The target was an HTH hxlR-type domain-containing protein from Methanobacteriaceae.

Target sequence: MDNLDKKVVECPVNLAVNLINKKWTIQILRDIFFGKTHFNEFKENKSVSNKVLSECLKEMEENRLIKKITSPDKTNTEYQLTSLGKSMNRVLYELAMFTLNNEISDKYYTEETKNDLKQSFKRTLDIK

Starting binder: QRRLSRRQRREIDQAFRRARQILREARRERRRSGSASSAEAARRAERRALRIMMNAHDRHFNDL

A model of the two together, with the target as the first chain:
Amino acid sequence: MDNLDKKVVECPVNLAVNLINKKWTIQILRDIFFGKTHFNEFKENKSVSNKVLSECLKEMEENRLIKKITSPDKTNTEYQLTSLGKSMNRVLYELAMFTLNNEISDKYYTEETKNDLKQSFKRTLDIK
Amino acid sequence: QRRLSRRQRREIDQAFRRARQILREARRERRRSGSASSAEAARRAERRALRIMMNAHDRHFNDL
């Protein structure tokens, strides 16, 4: 007997976009992959209010992309990627490769720098 | 498409040059040593370089 799943069929791209469609979500994911863990670090160089940033982080937690870790003495709070959040590594990598492999990046980078960036993104995002 | 002042362009260029230098040093260090501590130092330098580039972009393209 063939028991196909009768759940609503959604475009997989749209499902992924729905997880990251807030203005800051993909940039916060990038920040965490690159070693930022604290609220004030995410706020650096972003034109974002504390309220908007807090709401974004809460939504990312509710979507299980990140988890909030509070130290035992409750003096330190960090945000870390969950297993699901870590699986966004390929998405960030392919965004970078799209620009680095196309003329878009020629204005910003020499070929030597592009090659260095490709290797560094691959290692930092744990690709392969 | 936002226009940048000459000063803003120079600041972005300087940040990218610094990050590129860090990446080249990390790459040389990884080749030279091969030790676990050297590889870890190189990975930290790579993250720092990537953050420098991203922060420069964010500062001048995300409404700074």

All structures and outcomes here were predicted rather than measured, and real binding may differ.

The first step combined R30W, L50Q and M54Y. The binder's Arg30 had lain against target Arg123, its Leu50 against target Phe34, Phe121 and Thr124, and its Met54 against target Arg30 and Phe34. The modelled interaction got weaker, and the starting binder remained the working design. The variant could not be placed reliably. Polar glutamine may have suited the aromatic patch poorly, though no substitution was tested alone.

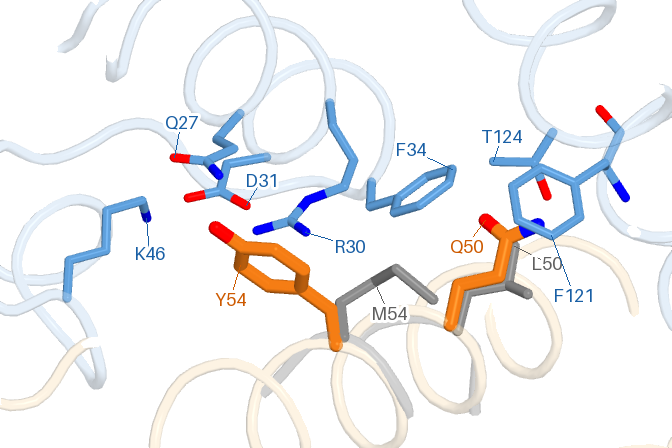
M54Y and L50Q overlaid on the earlier pose near target Arg30, Phe34 and Phe121, with old side chains gray, new ones orange and target residues blue. Dashes in these pictures mark polar contacts in a single prediction; the text goes by what most predictions agree on, which may be fewer bonds.

Next, R30E replaced the arginine beside target Arg123, and D63N the aspartate against target Ser47. The prediction hardly moved, and neither was kept. Binder Glu30 formed a salt bridge with target Arg123, while the asparagine only grazed the target's loop around Lys46. The better charge pairing brought no net gain in this combination.

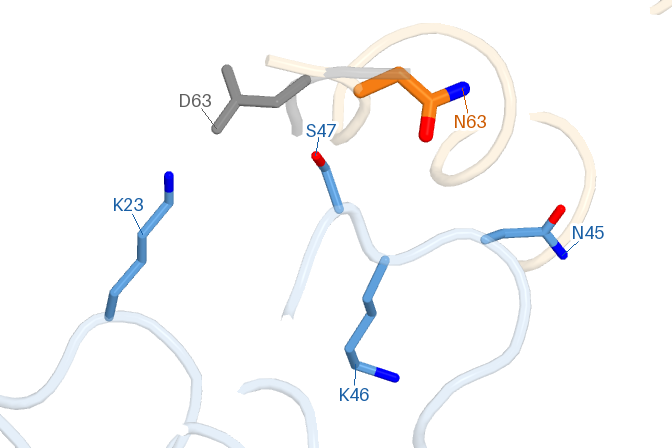
D63N beside target Asn45, Lys46 and Ser47.

Step three paired R51Q with N55D. Binder Arg51 had touched target Phe34 and Lys36, and binder Asn55 had hydrogen-bonded to that lysine. The predicted effect was positive, and both entered the working design. The glutamine preserved the arginine's contacts, including a hydrogen bond to the Phe34 backbone, while the aspartate made a salt bridge with Lys36 and touched target Asn45. Removing a positive charge and adding a negative one probably suited the lysine.

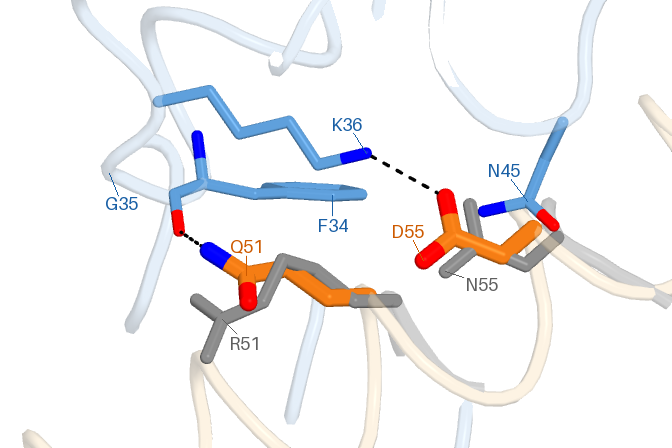
R51Q and N55D with target Phe34, Lys36 and Asn45.

F16I, E46T and R59S followed. The phenylalanine had rested on target Tyr109 and Thr113, the glutamate had bonded to target Ser120 and Arg123, and the arginine to target Asn45. This weakened the modelled interaction, and the set was dropped. No dependable pose emerged; shortening side chains across the interface may have removed too much support.

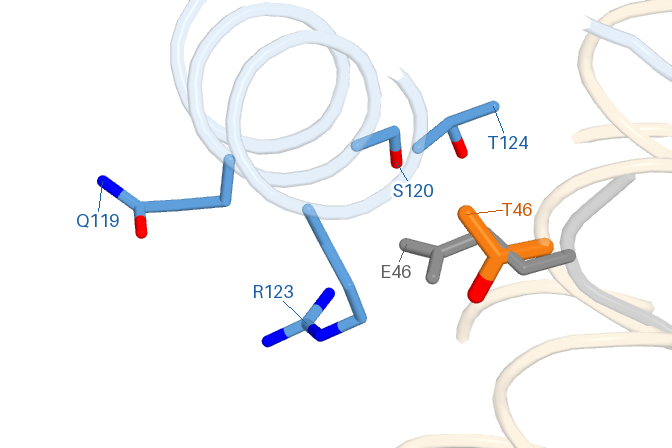
E46T near target Ser120 and Arg123.

The fifth step brought R43I, M54F and D63N. Of the old binder residues, only Met54 had steady contacts, with target Arg30 and Phe34. The predicted effect was neutral, so the working design stood. The new ring also reached target Phe121, while the isoleucine and asparagine merely brushed the target. Packing lost at binder Glu46, Asp55 and Asp58 may have offset any gain.

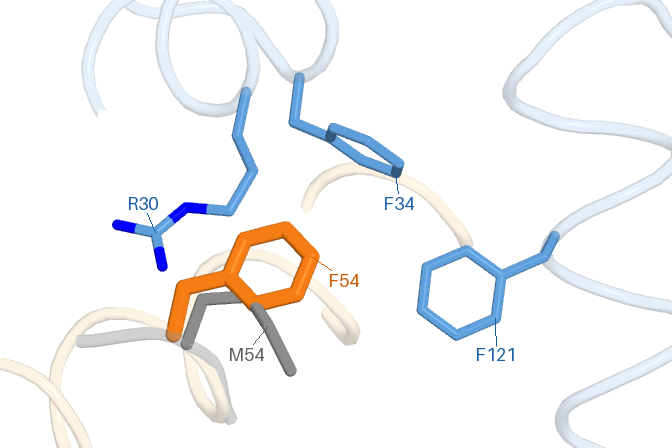
M54F among target Arg30, Phe34 and Phe121.

M53H altered a methionine lying against target Leu117. The modelled interaction weakened, and methionine stayed. Histidine still touched that leucine, but its rigid, polar ring was probably a poorer partner for a hydrocarbon side chain.

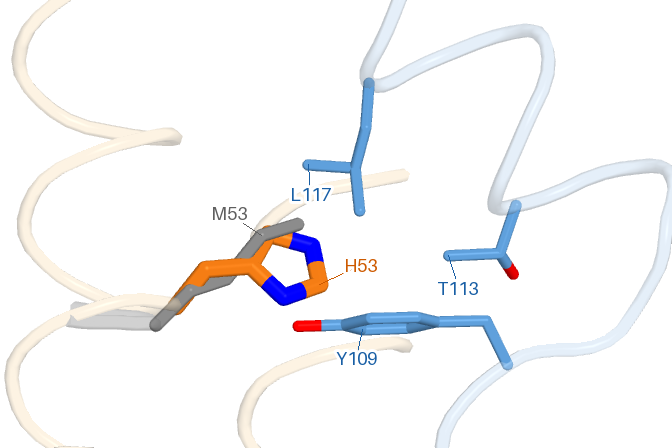
M53H beside target Thr113 and Leu117.

Step seven joined S33A, E46M and M54F. The serine had no steady target contact, the glutamate had bonded to target Ser120 and Arg123, and binder Met54 had touched target Arg30 and Phe34. The predicted effect was negative, and none was retained. Binder Phe54 again reached target Phe121, but binder Met46 only skimmed the surface. Losing the glutamate's polar bonds may have contributed, though this step did not isolate that.

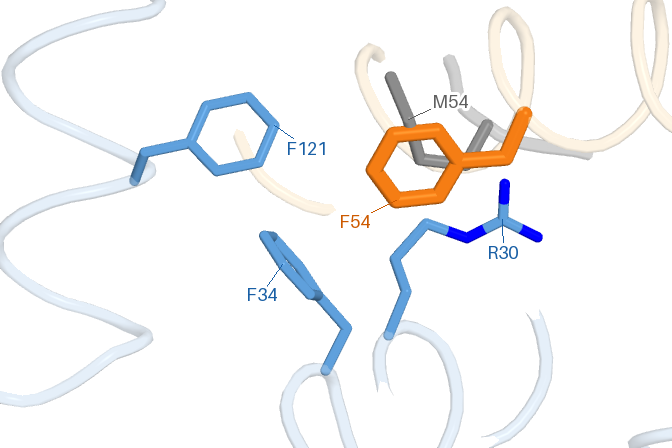
M54F with target Arg30, Phe34 and Phe121.

L50R changed the leucine nestled against target Phe34, Ser120 and Thr124. The modelled interaction got far weaker, and leucine was retained. The variant had no reliable placement, plausibly because a long, charged side chain was costly to bury in this largely nonpolar site.

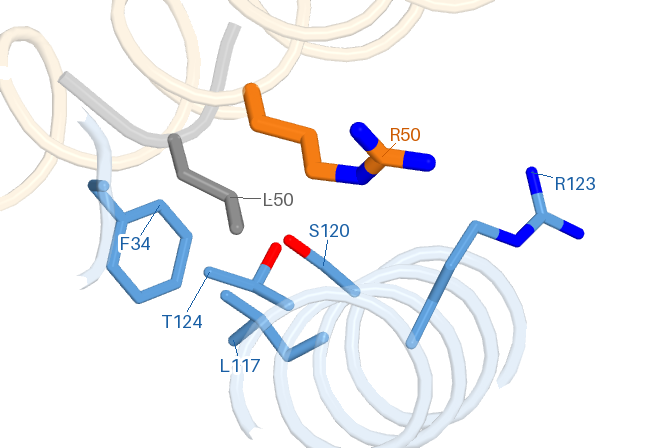
L50R near target Phe34, Ser120 and Thr124.

In step nine, R20L accompanied R43I and M54F. Binder Arg20 had hydrogen-bonded to target Thr113, binder Arg43 had lacked a steady partner, and the methionine had met target Arg30 and Phe34. The modelled interaction got stronger, and all three were carried forward. The new leucine lay against Thr113, the isoleucine grazed target Arg123 and Thr124, and the ring added target Phe121. Binder Arg24 also gained a salt bridge with target Asp116. Added nonpolar packing may have helped. Comparison with step five pointed toward R20L, but that step had also included D63N.

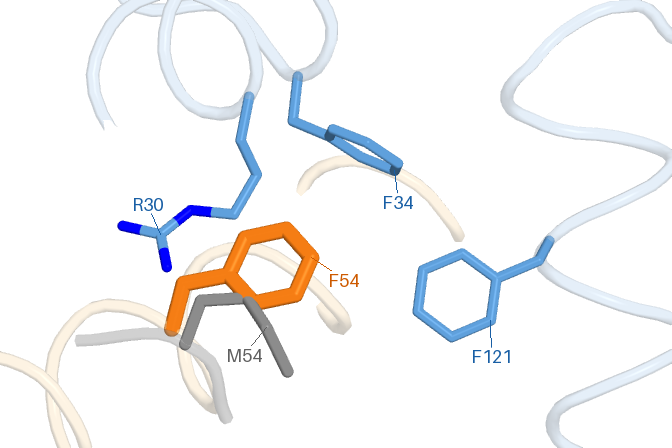
M54F facing target Arg30, Phe34 and Phe121.

D58L and N62F came next. The aspartate had formed salt bridges with target Arg30 and Lys46, despite sitting near target Asp31, and the asparagine had scarcely reached target Trp24. The pair had a negative predicted effect and was discarded. The leucine touched target Gln27 and Lys46, and the phenylalanine target Lys23 and Trp24, but this packing probably could not repay the lost salt bridges.

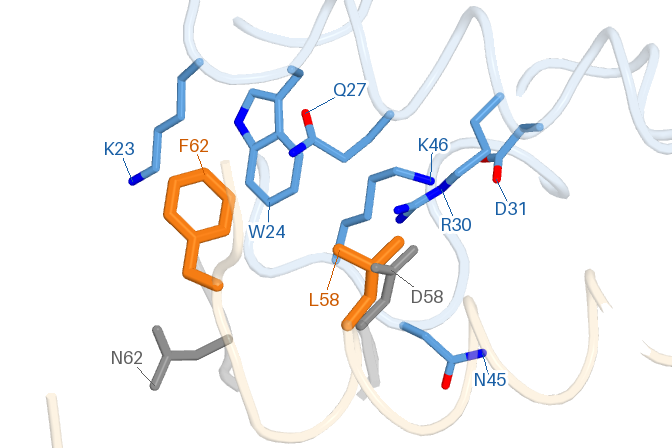
D58L and N62F with target Lys23, Trp24, Arg30 and Lys46.

Step eleven tried R30E alone, where the binder's arginine still lay against target Arg123. The predicted effect was positive, and glutamate joined the working design. A salt bridge replaced the meeting of like charges, which likely explained the gain. The same bridge had brought no net benefit in step two, so either D63N or the different background apparently mattered.

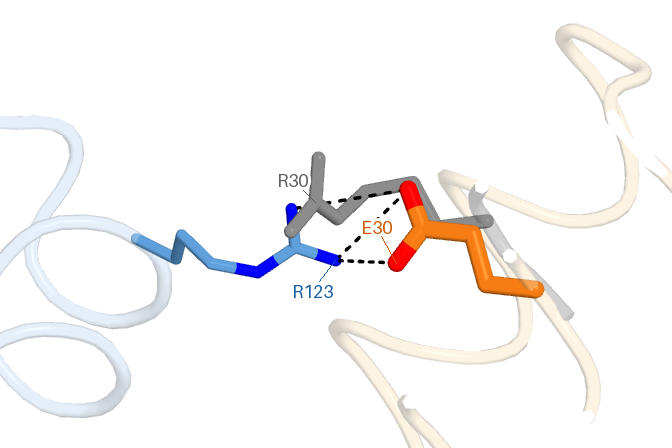
R30E opposite target Arg123.

M53R and F61R replaced a methionine now only lightly touching target Leu117 and a phenylalanine resting on target Lys23 and Trp24. The modelled interaction became weaker, and both were rejected. The arginines contacted Leu117 and Trp24 respectively, but binder Phe16 and Leu20 lost their packing around target Tyr109 and Thr113. Charged groups probably fitted these hydrophobic partners poorly.

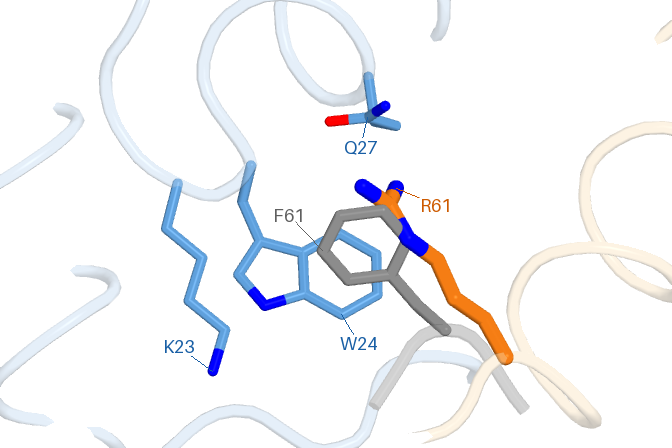
F61R near target Lys23 and Trp24.

Step thirteen combined E11D, at a position without steady target contact, and L23I, where leucine had touched target Ser120. Together they strengthened the modelled interaction and were kept. The aspartate had no steady contact either, and the isoleucine only grazed target Leu117 and Ser120, so the contacts did not explain the gain.

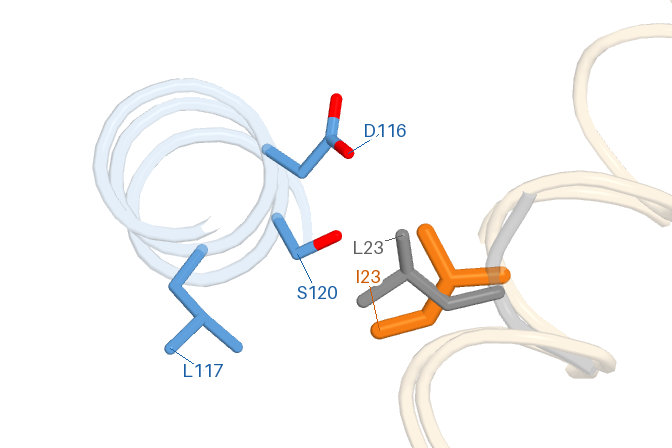
L23I beside target Leu117 and Ser120.

R2K and F61Y changed a loop arginine with no steady target partner and the phenylalanine on target Lys23 and Trp24. The prediction was essentially unchanged, and neither was adopted. Neither new residue held a steady contact, suggesting that the ring's packing was dispensable here.

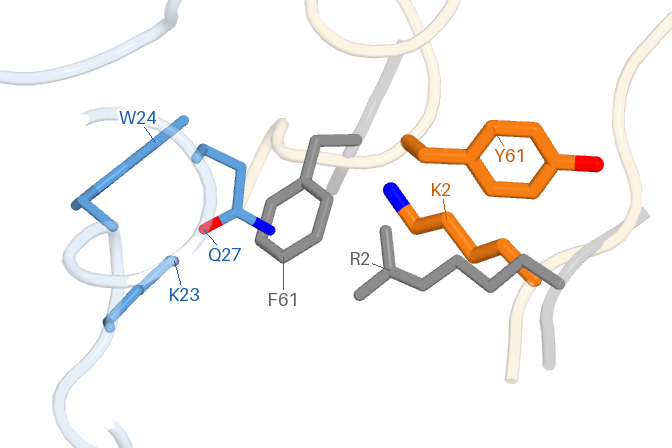
F61Y and R2K, shown with target Lys23, Trp24 and Gln27.

E46M was then tried alone, replacing the glutamate that hydrogen-bonded to target Ser120 and paired with target Arg123. Its predicted effect was neutral, and glutamate stayed. Methionine lay against both residues, while binder Arg27 lost hydrogen bonds to the target. Packing perhaps compensated for the polar bonds, unlike the glancing contact in step seven.

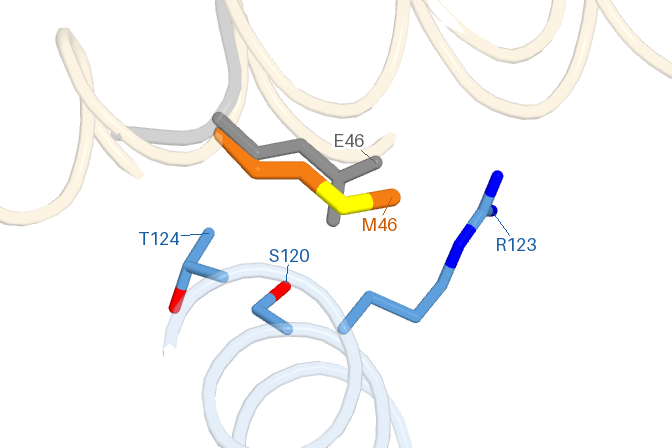
E46M with target Ser120 and Arg123.

F16Y added a hydroxyl to the ring resting on target Tyr109 and Thr113. The modelled interaction stayed about level, leaving the working design unchanged. The new tyrosine touched and hydrogen-bonded to Tyr109 but no longer met Thr113, possibly an even trade.

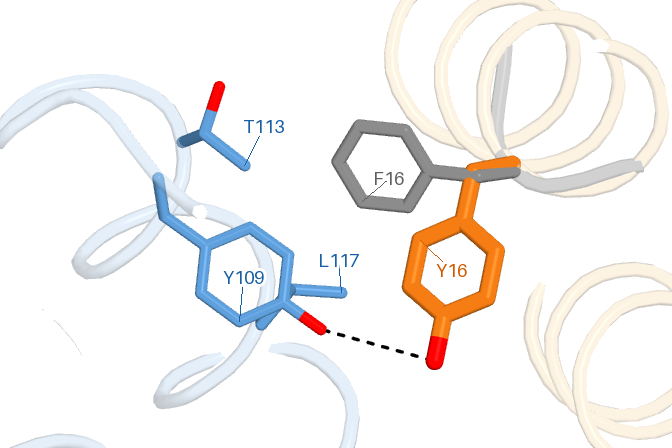
F16Y beside target Tyr109 and Thr113.

The best design came from step thirteen and carried E11D, R20L, L23I, R30E, R43I, R51Q, M54F and N55D. Its modelled interaction was far stronger than the starting binder's, and its interface was predicted with confidence.

Final binder: QRRLSRRQRRDIDQAFRRALQIIREARREERRSGSASSAEAAIRAERRALQIMFDAHDRHFNDL

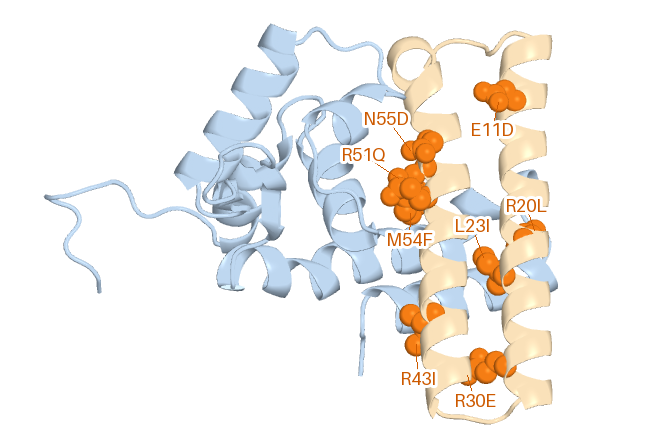
The final complex, with the target pale blue, the binder pale orange and the substituted side chains as orange spheres.

Overall, the predictions favored a nonpolar center surrounded by matched charges. At the center, binder Leu50 and Phe54 covered target Phe34 and Phe121. Binder Phe16 and Leu20 added packing around target Tyr109 and Thr113, with tyrosine tolerated at 16. Acidic binder residues suited the target's basic ones: Glu30 and Glu46 faced target Arg123, Asp55 faced target Lys36 alongside the binder's neutral Gln51, and Asp58 bridged target Arg30 and Lys46. Methionine at binder position 46 was tolerated as a lone substitution. Binder Arg24 and Arg27 paired with target Asp116, and binder Arg59 hydrogen-bonded to target Asn45.

The predictions disfavored arginine at binder position 50 most clearly, and also histidine at 53 and a positive charge at 30. On the less certain evidence of combined substitutions, they also argued against glutamine at 50, arginines at 53 and 61, and trading the salt bridges of Asp58 for hydrophobic packing.